The target is a BrnT family toxin from Alphaproteobacteria: MKIEYDPAKRQTNLETRGLDMAQAGEVFEDAHITVEDDRRDYGETRNITIGFLGGRMVVVAWTPRGTSHRIISMRKANEREQKAYGPVLGR

The starting binder is a nanobody of 117 residues: EVQLVESGGGLVQPGRSLTLSCAASGSISSNYVMGWYRQAPGKQRELVAAIAGGRTNYADSVKGRFTISRDNAKNSIYLQMNSLRPEDTALYYCARLNPDDGGKAYWGQGTQVTVSS

The site on the target joins hydrophobic strand residues (Ile33, Val35, Ile48, Ile50) to a helical stretch bearing Arg80, Ala84, Tyr85, Pro87 and Val88, with a charged loop (Asp37, Asp38, Arg39) alongside. From here on, target residues are marked as such, and all others belong to the binder. Numbering runs sequentially along each chain rather than following an antibody scheme. Every structure and every effect on binding described here is computed, not measured.

Is the candidate with glycine 102 changed to leucine an improvement over the starting design? No, it is predicted to be a step backward. Gly102, in CDR3, makes a backbone hydrogen bond to target Arg80, and with leucine the binder cannot be placed reliably. The loop may need glycine's small size or flexibility here. The starting design remains the running best.

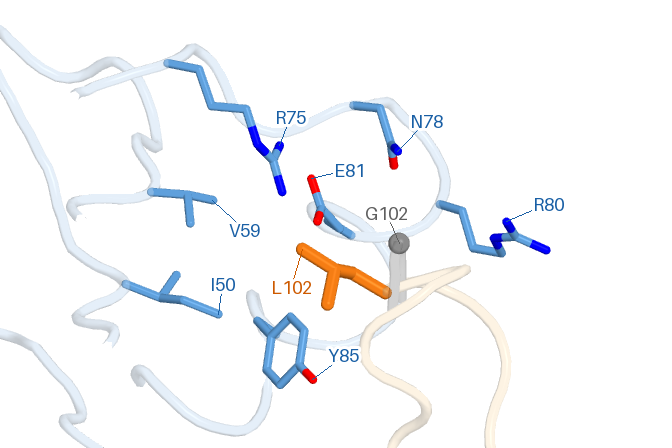
Glycine 102 to leucine is laid onto the earlier pose near target Asn78, Arg80 and Glu81, with the old residue gray, the new one orange and target residues blue. These views use one predicted model apiece and draw its polar contacts as dashes; the text counts only contacts that most of the models share.

If asparagine 98 to tyrosine and proline 99 to serine go into CDR3, is the complex more or less stable? Far less stable, by prediction. Asn98 makes a backbone hydrogen bond to target Tyr85, while Pro99 rests against target Val35, Ile50 and Tyr85. The candidate has no dependable pose. Polar serine may suit that hydrophobic patch poorly, but the two effects cannot be separated.

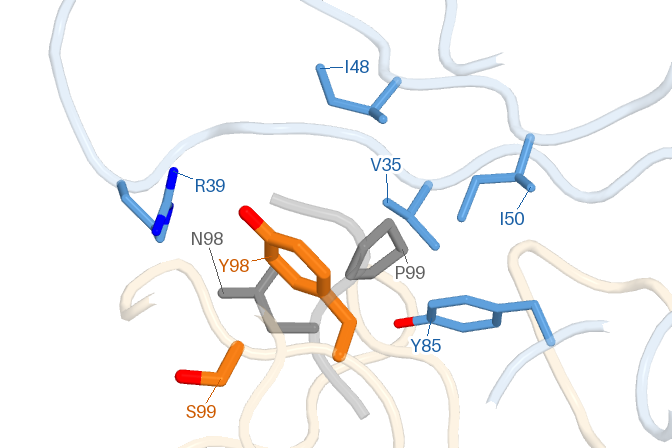
Asparagine 98 to tyrosine and proline 99 to serine are laid onto the earlier pose near target Val35, Ile50 and Tyr85.

After serine 30 to threonine and aspartate 100 to glutamate, does the binder hold the target more or less avidly? Apparently neither; modelled binding looks unchanged. Ser30, in CDR1, only grazes target Val35 and Glu36, and threonine makes no lasting contact. Asp100, in CDR3, forms a salt bridge with target Arg39 but lies near the like charge of target Asp37. Glutamate bonds to that arginine through the backbone and approaches target Asp38, perhaps trading one repulsion for another.

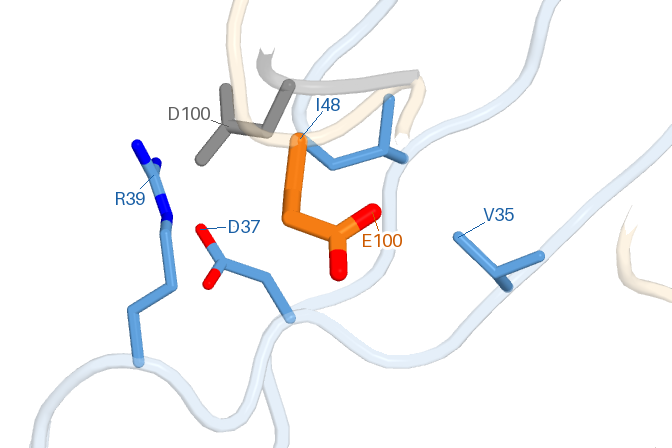
Aspartate 100 to glutamate is shown with target Asp37 and Arg39.

Is complex formation favoured or disfavoured by proline 99 to valine? Neither; it is predicted to be essentially unaffected. Valine keeps proline's contacts, adds target Ile48 and makes a backbone hydrogen bond to target Tyr85, while Asn98 loses its own. A compact hydrophobic side chain seems able to stand in for the ring.

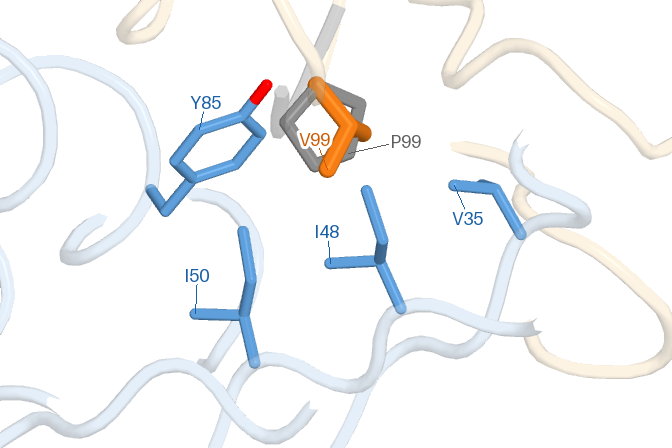
Proline 99 to valine is shown with target Val35, Ile48, Ile50 and Tyr85.

Does serine 30 to glycine improve on the running best? No, the computed result is a step backward. Ser30 makes only glancing contact with the target, and the candidate's pose is uncertain, so contacts do not explain the loss. Glycine may loosen CDR1.

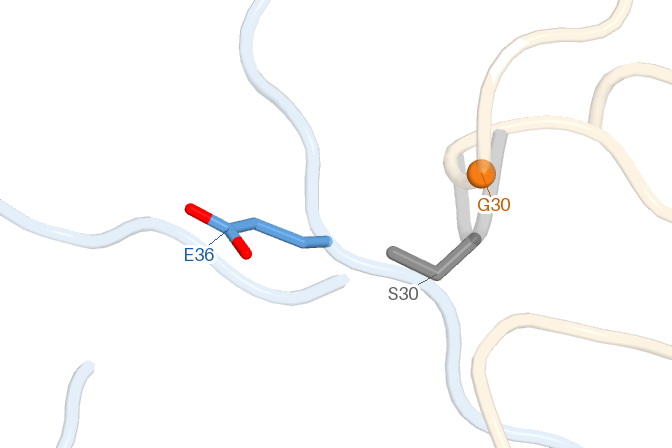
Serine 30 to glycine is shown with target Glu36.

With leucine 97 to phenylalanine and aspartate 100 to glycine, is the complex more or less stable? It is predicted to be far more stable, and this candidate becomes the running best. In CDR3, Leu97 touches target Tyr85, whereas phenylalanine covers target Ala84 too. Gly100 exchanges the salt bridge with target Arg39 for a backbone hydrogen bond and removes a negative charge beside target Asp37. Contacts also shift in CDR1 and CDR2. Broader packing and reduced repulsion may both contribute, but neither substitution is tested alone.

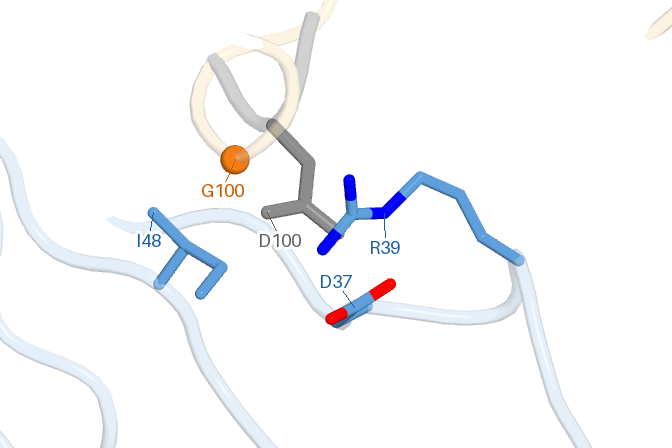
Aspartate 100 to glycine is shown with target Asp37, Arg39 and Ile48.

Does asparagine 98 to phenylalanine make the binder more or less avid? Neither, it seems; predicted binding is about the same. Phenylalanine keeps the backbone hydrogen bond to target Tyr85 and leans on target Arg39, but Gly100 loses its bond to that arginine. The gain and loss may cancel, and Asn98 stays.

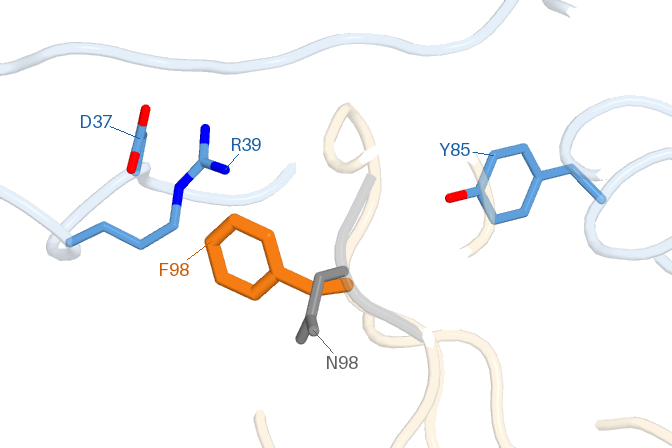
Asparagine 98 to phenylalanine is shown with target Asp37, Arg39 and Tyr85.

Do phenylalanine 97 to methionine and proline 99 to tryptophan favour or disfavour complex formation? They are predicted to disfavour it strongly. Phe97 lies against target Ala84 and Tyr85, and Pro99 against target Val35, Ile48 and Ile50; no trustworthy pose emerges once they are replaced. Tryptophan may be too bulky for that patch, though losing the phenyl ring could also matter.

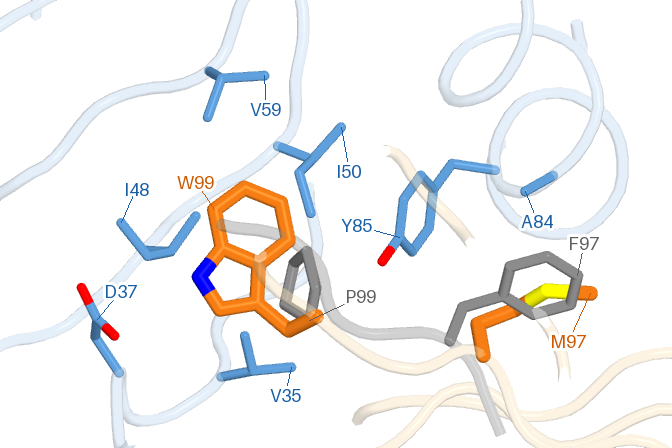
Phenylalanine 97 to methionine and proline 99 to tryptophan are shown with target Val35, Ile50, Ala84 and Tyr85.

Is glycine 100 to leucine an improvement over the running best? Yes, a predicted improvement, and it is carried forward. Leucine retains the backbone hydrogen bond to target Arg39 and adds packing against target Val35, Asp37, Arg39 and Ile48. It probably fills space that glycine leaves empty without bringing back aspartate's charge. That appears to outweigh losses elsewhere, including the contacts of Phe97 and Asn98 with target Tyr85.

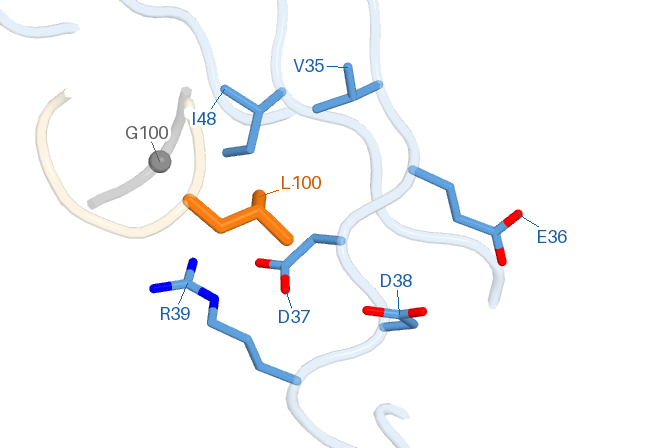
Glycine 100 to leucine is shown with target Val35, Asp37, Arg39 and Ile48.

If glycine 53 to serine goes into CDR2, is the complex more or less stable? Much less stable, as modelled. Gly53 has no persistent contact, while serine touches target Ile33. Val33 and Ala50 gain contact with target Val88 as Arg55 loses it. These shifts do not explain so large a drop; the loop may need a backbone shape that glycine adopts most easily.

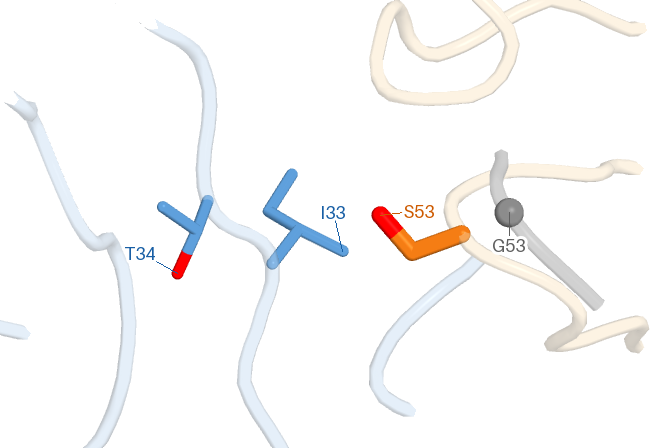
Glycine 53 to serine is shown with target Ile33 and Thr34.

After alanine 52 to serine together with glycine 53 to serine, does the binder bind more or less avidly? Far less avidly, the prediction suggests. Ala52 sits against target Val88, but Ser52 only brushes target Ile33 and Val88, and Ser53 finds no regular partner. Since serine at 53 is already costly alone, the effect at 52 is unclear.

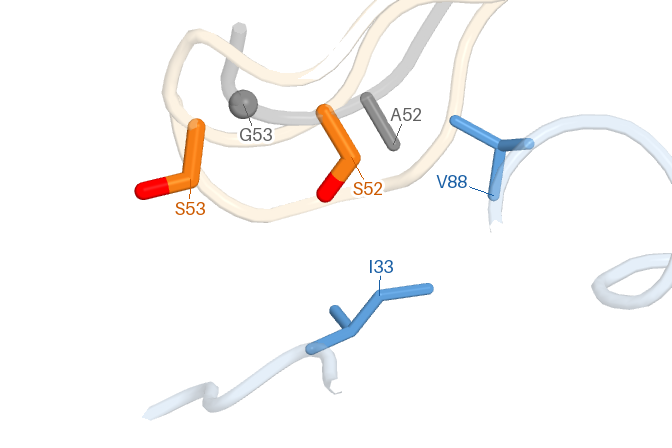
Alanine 52 to serine and glycine 53 to serine are shown with target Ile33 and Val88.

Is complex formation favoured or disfavoured by asparagine 57 to phenylalanine? Favoured, by prediction, making this the running best. Asn57, in CDR2, touches target Pro87 and hydrogen-bonds to its backbone. Phenylalanine gives up that bond but lies across both target Pro87 and Val88. This nonpolar surface seems better served by a broad ring than by a small amide.

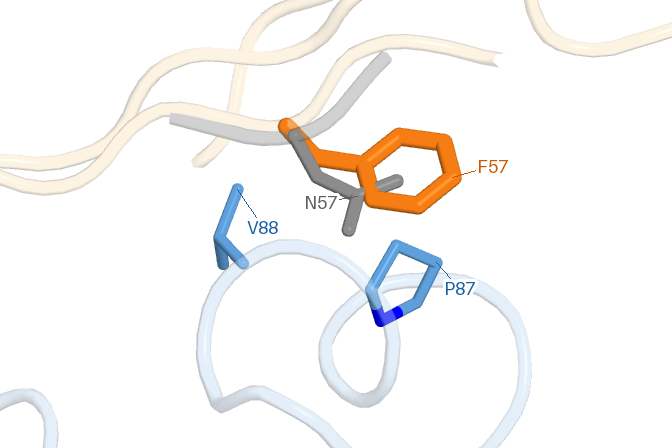
Asparagine 57 to phenylalanine is shown with target Pro87 and Val88.

Does the candidate with valine 33 to tryptophan and asparagine 98 to serine improve on the running best? No, it is expected to bind less well. Val33, in CDR1, meets target Tyr85; tryptophan also reaches target Ala84 and Val88 and hydrogen-bonds to that alanine's backbone. Position 98 skims target Tyr85 before and after. The added contacts do not account for the decline, and either substitution could be responsible.

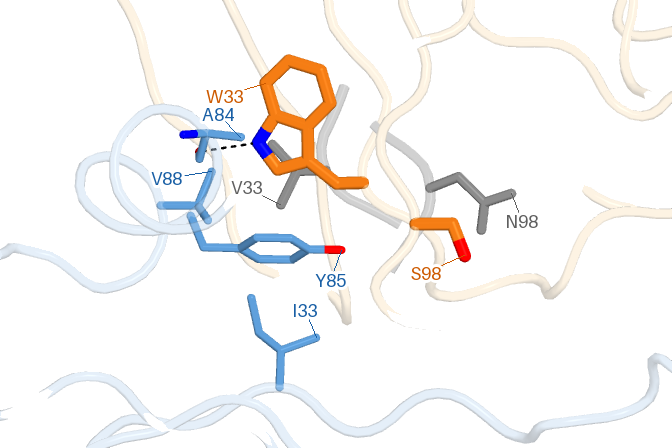
Valine 33 to tryptophan and asparagine 98 to serine are shown with target Ala84, Tyr85 and Val88.

With proline 99 to isoleucine and glycine 103 to glutamine in CDR3, is the complex more or less stable? Less stable, as computed. Pro99 here touches target Val35, and isoleucine extends to target Ile48, Ile50 and Tyr85. Gln103 gains packing against target Arg80, Glu81 and Tyr85, but backbone hydrogen bonds from Gly103 to target Arg80 and from Gly102 to target Asn78 disappear. Disturbing this glycine pair may cost more than the packing returns, though isoleucine could share the blame.

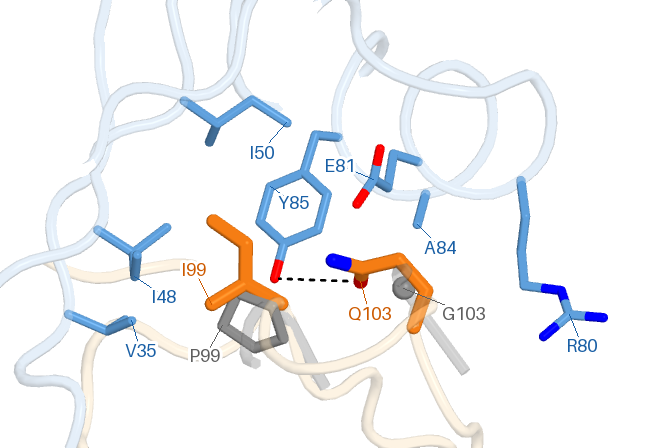
Proline 99 to isoleucine and glycine 103 to glutamine are shown with target Val35, Ile50, Arg80 and Tyr85.

After phenylalanine 57 to leucine, is the target bound more or less avidly? Much less avidly, according to the prediction. Leucine keeps contact with target Pro87 but not target Val88. Framework residue Leu47 also leaves target Pro87, and Gly102 loses its bond to target Asn78, although Phe97 regains target Tyr85. Hydrophobicity alone seems insufficient at 57, where the ring's reach and flat face probably matter.

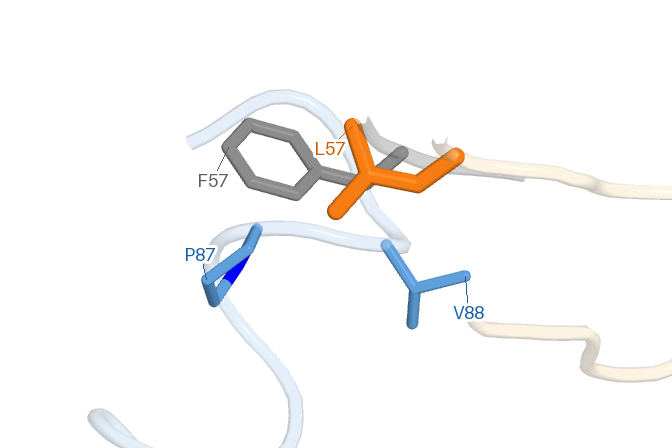
Phenylalanine 57 to leucine is shown with target Pro87 and Val88.

Does glycine 103 to asparagine favour or disfavour the complex? It is predicted to disfavour it. Glycine makes a backbone hydrogen bond to target Arg80; asparagine bonds to that residue's backbone and presses against target Arg80, Glu81 and Tyr85. Meanwhile, Leu100 loses target Val35. As with glutamine, a side chain here may shift CDR3 at the expense of other contacts.

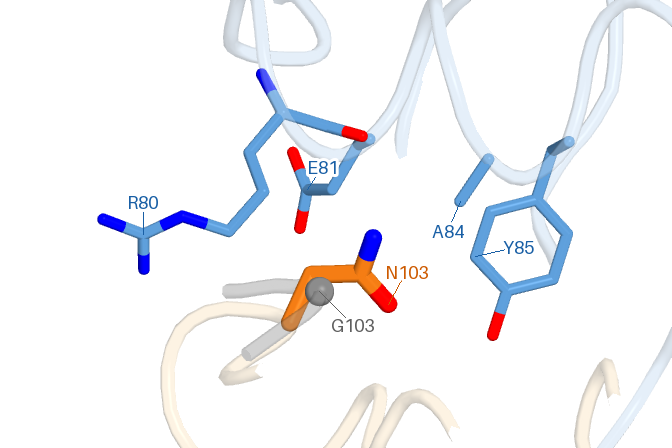
Glycine 103 to asparagine is shown with target Arg80, Glu81 and Tyr85.

Is phenylalanine 57 to asparagine, combined with proline 99 to glycine, an improvement? No, it is a large predicted step backward, with no reliable pose. The candidate removes both the ring covering target Pro87 and Val88 and the proline touching target Val35. Asparagine has already proved the weaker choice at 57 in these predictions, and glycine may add to the loss by slackening CDR3.

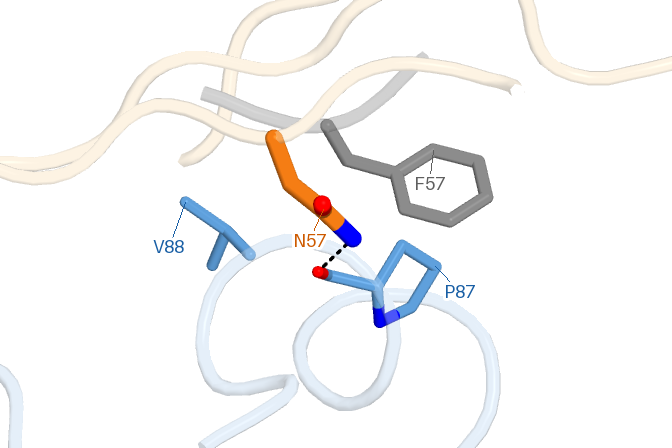
Phenylalanine 57 to asparagine is shown with target Pro87 and Val88.

If tyrosine 32 to valine goes into CDR1, is the complex more or less stable? About equally stable, as modelled, so the running best is kept. Tyr32 rests on target Val35, which the shorter side chain hardly reaches, and Gly102 loses its bond to target Asn78. Neither contact appears essential.

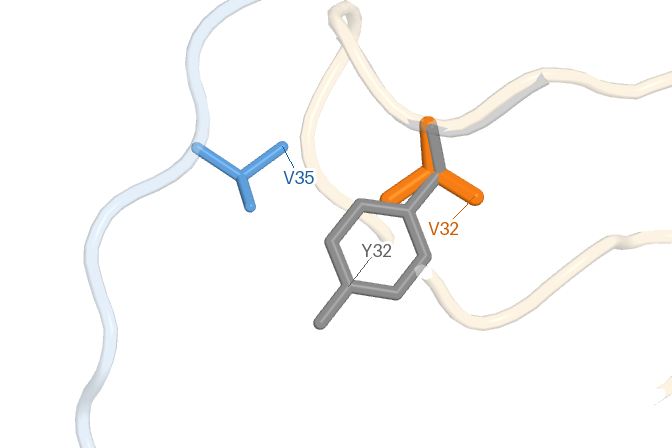
Tyrosine 32 to valine is shown with target Val35.

The best design overall carries asparagine 57 to phenylalanine, leucine 97 to phenylalanine and aspartate 100 to leucine, the last by way of glycine. Its interface is modelled with confidence, and it is predicted to bind far better than the start.

Its sequence is: EVQLVESGGGLVQPGRSLTLSCAASGSISSNYVMGWYRQAPGKQRELVAAIAGGRTFYADSVKGRFTISRDNAKNSIYLQMNSLRPEDTALYYCARFNPLDGGKAYWGQGTQVTVSS

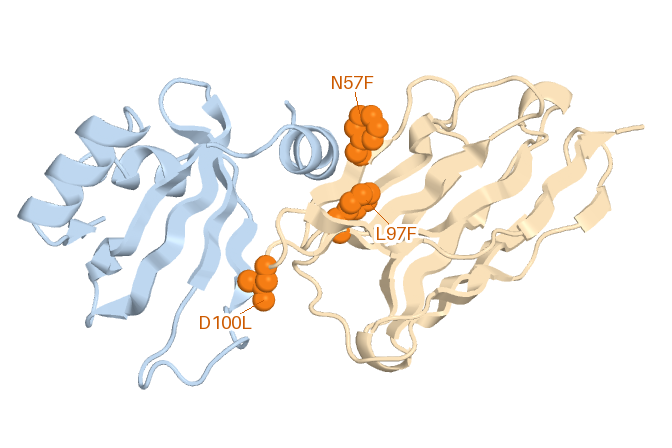
The whole final complex shows the target in pale blue and the binder in pale orange, with side chains that differ from the start as orange spheres.

For this target, the predictions favour well-fitted hydrophobic side chains at a few positions. Position 57 does best with an aromatic ring spanning target Pro87 and Val88. Position 100 does best with uncharged leucine, which reaches target Val35 and Ile48 while keeping a backbone hydrogen bond to target Arg39. Phenylalanine at 97, beside target Ala84, belongs to the favoured combination, though its own contribution is not isolated. Position 99 accepts compact, nonpolar proline or valine against the target's strands.

The predictions also favour keeping glycine at 53, 102 and 103, the latter two making backbone hydrogen bonds around target Asn78 and Arg80. They argue against glycine at 30, leucine or asparagine at 57 and, less directly, a negative charge at 100 beside the target's acidic loop residues. Serine, glycine, isoleucine and tryptophan at 99, and tryptophan at 33, deserve caution, although each appears only alongside another substitution. Extra contacts alone are a poor guide, since several candidates gain them and are still predicted to bind less well.